Designing a nanobody against HypA

The target is the hydrogenase maturation factor HypA from Methylococcaceae, and the binder is a nanobody of 118 residues.

Target sequence: MHELSLCQGILDTLETESRKQNFHRVRSVQLEIGALSGVDEEALRFGWEAVSPATLAAGSVLDIVRIPGSAWCFDCQDTVQVEQYYDPCPRCQGHKLQVNGGEQLKIKQLEVE

Starting nanobody: QVQLVESGGGLVQPGGSLRLSCVDSRSGFSIYRANWYRQAPGKERELVAALSSGGRTNYADSVKGRFTISRDNAKNTVYLQMRDLKPEDTAVYYCNLELRGNFFSDPWGQGTQVTVSS

The site on the target spans a helix face from Leu6 to Glu17, a patch around Trp72 and Phe74, and the strands and loops from Lys96 to Ile107. Numbering runs sequentially along each chain, without an antibody scheme. All structures and binding effects here are computed rather than measured, and may be mistaken.

Each round edits the working design, the best nanobody so far, and only improvements carry forward. Residues belong to the binder unless marked as the target's.

Round 1. Asn58, in CDR2, rests against target Phe74. If we swap in Asn58His, does the binder hold on any differently? Prediction: yes, it loses some hold. Histidine keeps that contact, but distant Phe104 loses a backbone hydrogen bond to target Lys106, for no evident local reason.

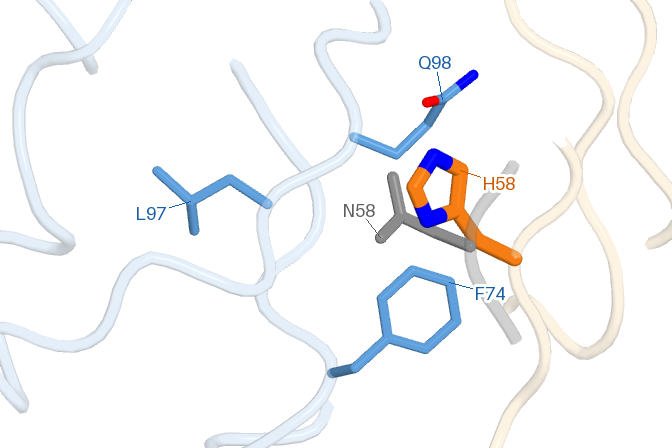
Asn58His near target Phe74, Leu97 and Gln98, with the old side chain gray, the new one orange and target residues blue. In every panel, a dashed line is a polar contact in that particular model; only those that persist from model to model count as bonds in the text.

Round 2. Is Asn58Met, at the same contact with target Phe74, harmful or helpful to the complex? Prediction: neither; roughly neutral. Methionine also reaches target Lys96, Leu97 and Gln98, and the Leu51 backbone bonds to target Gln98. Glu46 leaves target Trp72, however, perhaps offsetting these gains.

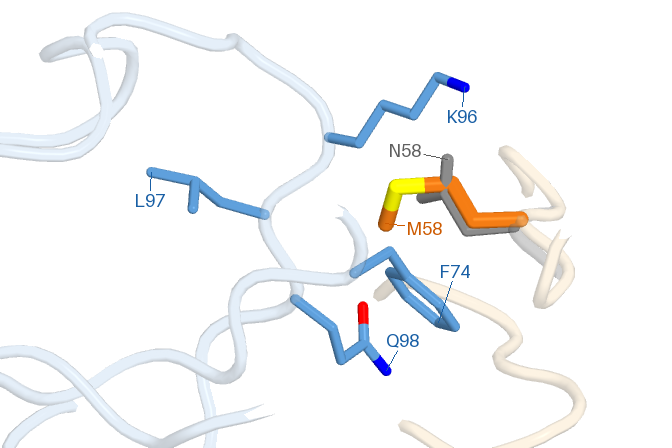
Asn58Met with target Phe74, Lys96, Leu97 and Gln98.

Round 3. Phe104, in CDR3, touches target Thr13, Glu17 and Ile107, and its backbone bonds to target Lys106. Is it true that Phe104Tyr would impair recognition? Prediction: true, and severely. No reliable binding arrangement emerges, so the added hydroxyl may be hard to accommodate beside the helix.

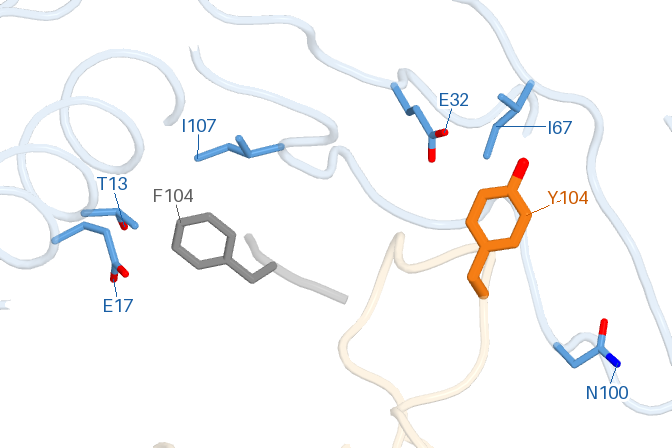
Phe104Tyr overlaid on the earlier pose, near target Thr13, Glu17 and Ile107.

Round 4. Ala50, in CDR2, contacts target Gln98; Glu98, in CDR3, hydrogen-bonds to target Gln104 and sits near target Glu103. Can Ala50Tyr/Glu98Asn be regarded as beneficial? Prediction: no, it is highly detrimental. The binder's placement becomes uncertain. Tyrosine may crowd the interface, but this pair cannot separate the two effects.

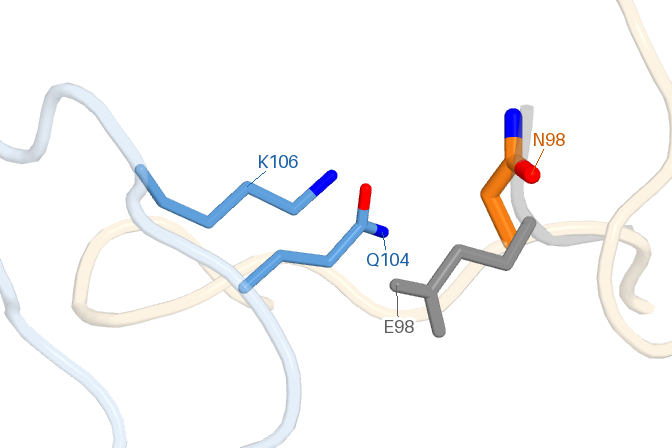
Glu98Asn overlaid on the earlier pose, near target Gln104 and Lys106.

Round 5. Tyr59, in CDR2, grazes target Phe74 and Lys96. Phe103, in CDR3, nestles among target Leu6, Gly9, Ile10, Leu105 and Ile107. Does Tyr59Ile/Phe103Thr improve binding, or is it a liability? Prediction: a major liability. No dependable complex results, plausibly because threonine cannot fill that hydrophobic pocket, though either edit could contribute.

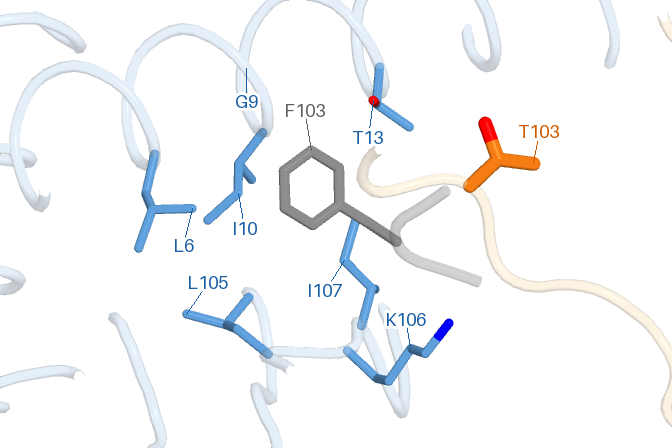
Phe103Thr overlaid on the earlier pose, among target Leu6, Ile10, Leu105 and Ile107.

Round 6. Ala50 sets its methyl group against target Gln98. Does Ala50Leu strengthen, weaken or preserve binding? Prediction: it weakens binding greatly. The new contacts cannot be established, but there is probably little room here for a larger side chain.

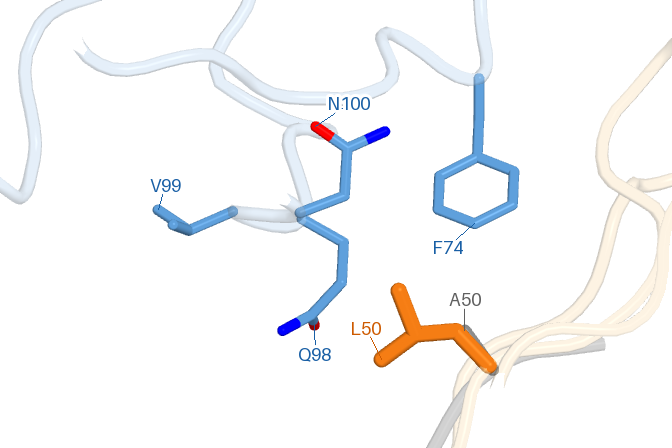
Ala50Leu with target Phe74, Gln98, Val99 and Asn100.

Round 7. Phe103 occupies its pocket while pairing backbones with target Ile107. With Phe103Asn, does the binder hold on any differently? Prediction: yes, it loses hold badly. No convincing fit remains, suggesting that a small polar amide cannot replace the ring among aliphatic side chains.

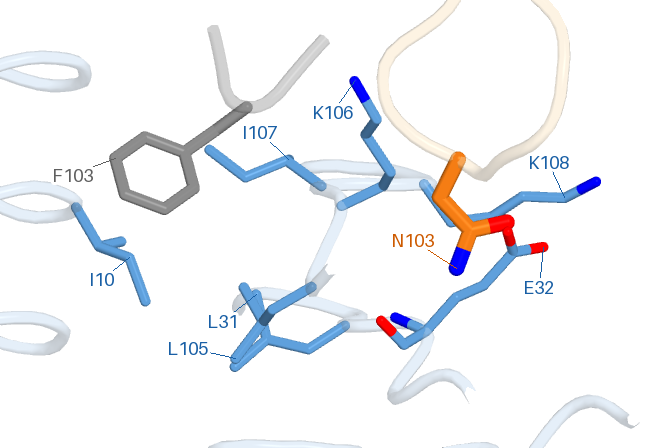
Phe103Asn overlaid on the earlier pose, near target Ile10, Leu105 and Ile107.

Round 8. Ser52, in CDR2, only brushes target Gln98. Is Ser52Tyr harmful or helpful? Prediction: very harmful. The binder has no clear placement. Even a residue that makes little contact may lack space for a ring.

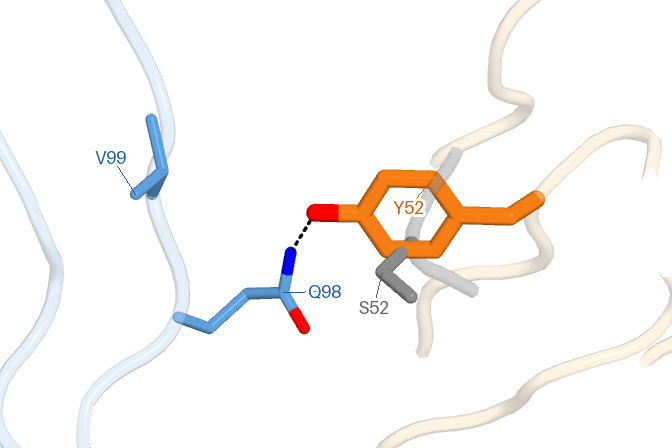
Ser52Tyr beside target Gln98 and Val99.

Round 9. Asn58 lies against target Phe74. Is it true that Asn58Phe would impair recognition? Prediction: true, by a wide margin. The complex is too uncertain to inspect. Alongside histidine and methionine, this suggests that the position tolerates flexible chains better than rigid rings.

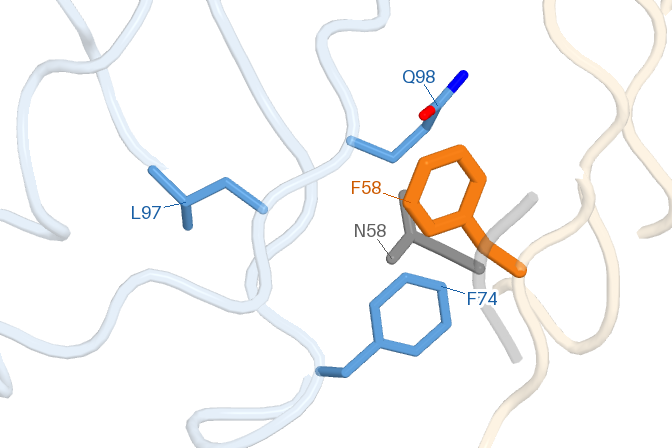
Asn58Phe with target Phe74, Leu97 and Gln98.

Round 10. Gly101, in CDR3, scarcely meets target Gln104. Can Gly101Phe be considered beneficial for engagement? Prediction: no, it is strongly detrimental. No trustworthy arrangement appears. The loop may need glycine's small size or backbone freedom.

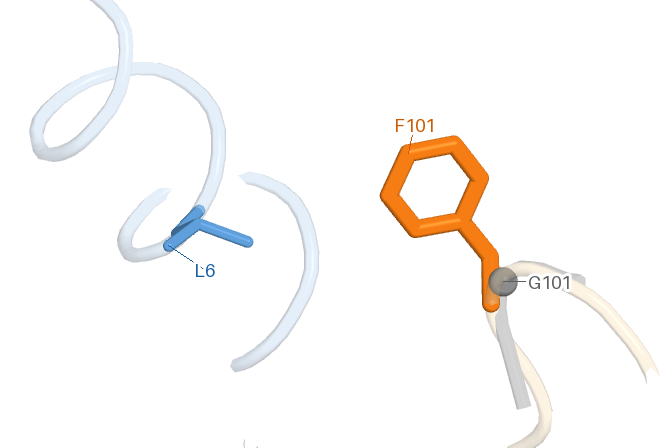
Gly101Phe overlaid on the earlier pose, near target Leu6.

Round 11. Ser52 skims target Gln98, and the backbone of Asn102, in CDR3, bonds to target Lys106. Is Ser52Asn/Asn102Val an improvement or a liability? Prediction: neither; it is neutral. Asn52 remains peripheral, while Val102 and Phe104 both lack the earlier backbone bonds to target Lys106. The contacts do not explain why this costs so little.

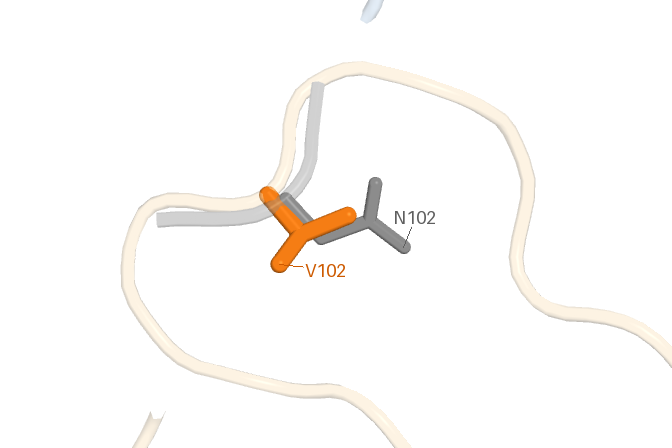
Asn102Val, with no target residue close enough to draw.

Round 12. Asp106, in CDR3, forms a salt bridge with target Lys106. Does Asp106Trp strengthen, weaken or preserve binding? Prediction: it weakens binding sharply. The fit becomes unreliable, probably through lost charge pairing, added bulk or both.

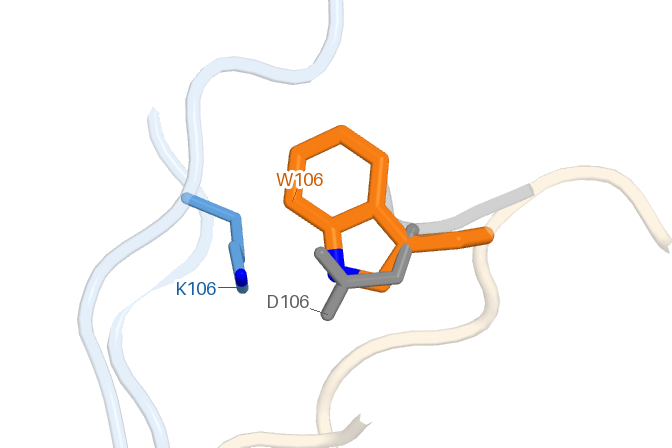
Asp106Trp overlaid on the earlier pose, beside target Lys106.

Round 13. Gly101 lightly touches target Gln104, and Asn102 bonds through its backbone to target Lys106. Does swapping in Gly101Phe/Asn102Lys change the binder's hold? Prediction: yes, it holds far less well. Its position is unresolved, as with Gly101Phe alone, so lysine apparently offers no rescue.

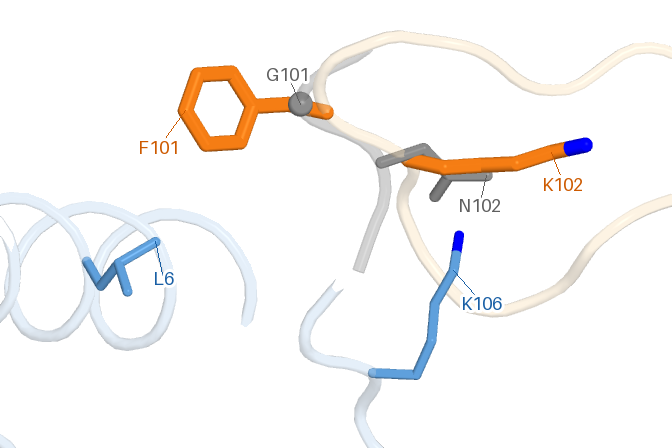
Gly101Phe/Asn102Lys overlaid on the earlier pose, near target Leu6 and Lys106.

Round 14. Arg33, in CDR1, bonds to the backbone of target Asn100 and forms a salt bridge with target Glu103; Tyr59 grazes target Phe74 and Lys96. Is Arg33Leu/Tyr59Met harmful or helpful? Prediction: helpful, and both edits enter the working design. The new side chains make only light contact, but hydrogen bonds appear elsewhere: Tyr32 to target Glu103, Tyr37 to target Asn100, and Asn58 to the backbone of target Leu97. The surfaces may settle together better, though neither edit can be credited alone.

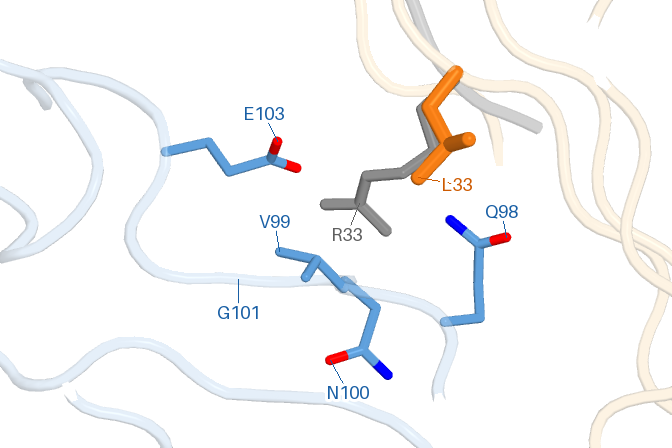
Arg33Leu with target Gln98, Val99, Asn100 and Glu103.

Round 15. Glu98 still lies near the like charge of target Glu103. Is it true that Glu98Asn would impair recognition? Prediction: not true; recognition improves, and the edit is kept. Asn98 just reaches target Asn100, while Tyr32 shifts from target Glu103 to target Gln104, which also bonds to the Leu99 backbone. Relief of repulsion is the likely reason. This points toward Ala50Tyr as the trouble in round 4, although the working design has since changed.

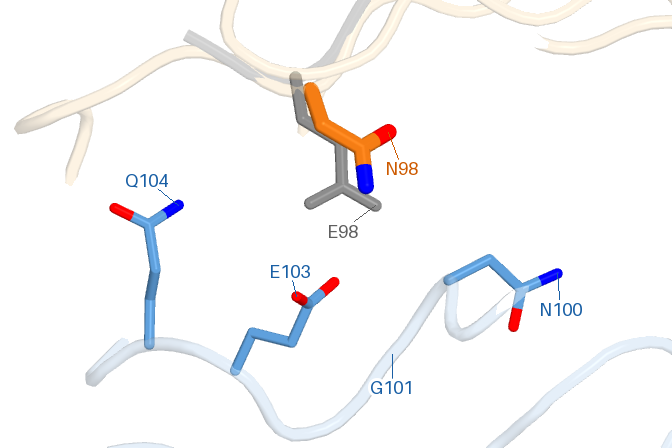
Glu98Asn with target Asn100, Glu103 and Gln104.

Round 16. Phe103 sits between the target's helix and its Leu105 and Ile107. Can Phe103Trp be regarded as beneficial? Prediction: no, it is very detrimental. Tryptophan retains the pocket contacts and adds a hydrogen bond to target Thr13, but Tyr32 and Gly101 lose theirs to target Gln104. The larger ring may displace the neighboring loops.

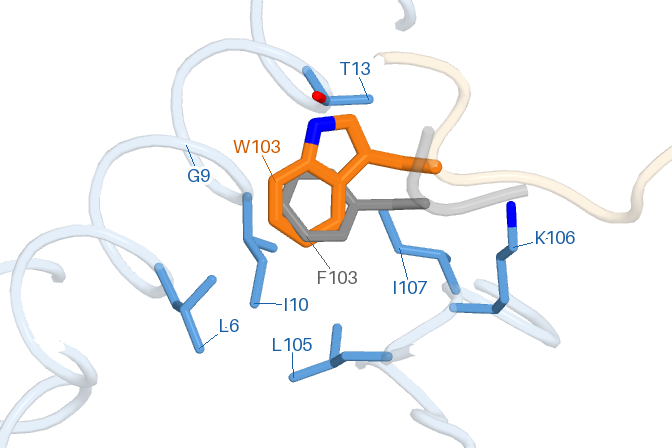
Phe103Trp among target Leu6, Ile10, Thr13, Leu105 and Ile107.

Round 17. Tyr32, in CDR1, leans against target Gln104 and hydrogen-bonds to it. Does Tyr32Asn improve binding, or is it a liability? Prediction: a liability. Asn32 hardly reaches that glutamine, and the Leu99 and Gly101 backbones lose their bonds to it, although Asn98 gains one. The ring probably helps to position the glutamine.

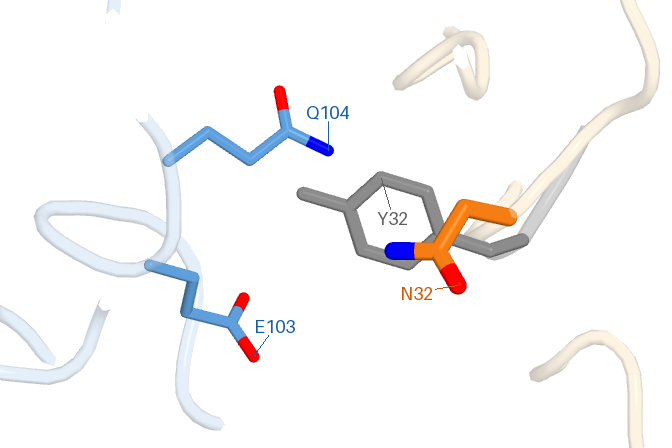
Tyr32Asn beside target Glu103 and Gln104.

Round 18. In CDR3, Leu99 and Asn102 bond through their backbones to target Gln104 and Lys106, respectively. Does Leu99Asp/Asn102Gly strengthen, weaken or preserve binding? Prediction: it weakens binding greatly. No credible complex emerges. Added charge or a looser loop could be responsible.

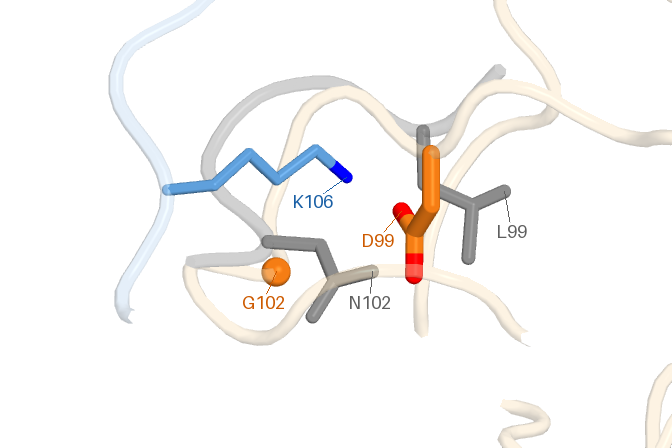
Leu99Asp/Asn102Gly with target Lys106.

Round 19. Phe104 lies against target Thr13, Glu17 and Ile107. If we swap in Phe104Leu, does the binder hold on any differently? Prediction: yes, it holds on better, and the edit is kept. Leucine gives up target Ile107 but retains the helix contacts and the backbone bond to target Lys106, while Tyr32 gains contact with target Glu103. A smaller nonpolar side chain may sit more comfortably here.

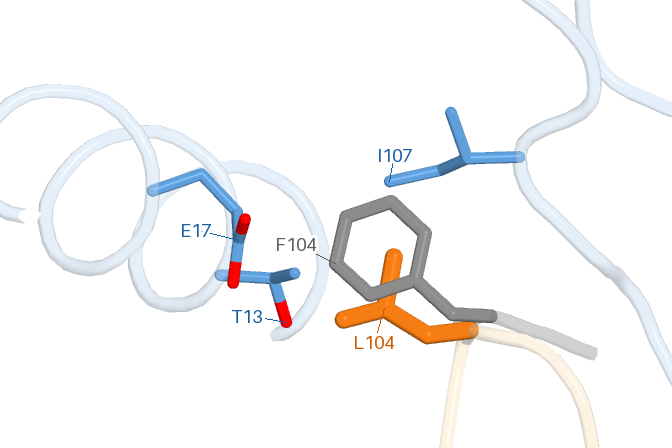
Phe104Leu with target Thr13, Glu17 and Ile107.

The best design overall carries Arg33Leu/Tyr59Met/Glu98Asn/Phe104Leu. It is predicted to bind far better than the starting nanobody, with a confidently modelled interface.

Final nanobody: QVQLVESGGGLVQPGGSLRLSCVDSRSGFSIYLANWYRQAPGKERELVAALSSGGRTNMADSVKGRFTISRDNAKNTVYLQMRDLKPEDTAVYYCNLNLRGNFLSDPWGQGTQVTVSS

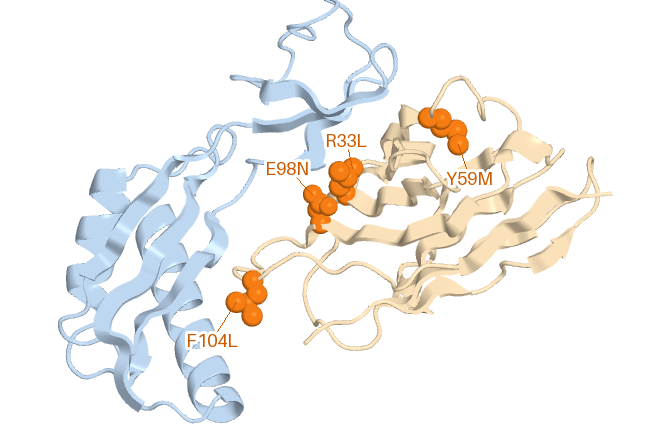
The final complex, with the target pale blue, the binder pale orange and side chains that differ from the start as orange spheres.

What does HypA want from a binder? The predictions favor a CDR3 anchored by Phe103 in the hydrophobic pocket, with Leu104 against the helix, glycine at 101, and Asp106 paired with target Lys106. They favor neutral Asn98 near target Glu103, and Tyr32 joining the loop's backbone in holding target Gln104. Leu33 and Met59 are supported only as a pair. Framework Leu47 covers target Trp72 and Phe74, and Asp61 pairs with target Lys96, though neither position is tested.

The predictions mostly discourage extra bulk: larger residues at 50, rings at 52, 58, 101 or 106, tryptophan at 103 and tyrosine at 104. They also discourage trading the rings at 32 and 103 for small polar groups. On this surface, a well-fitted side chain appears to matter more than additional contacts.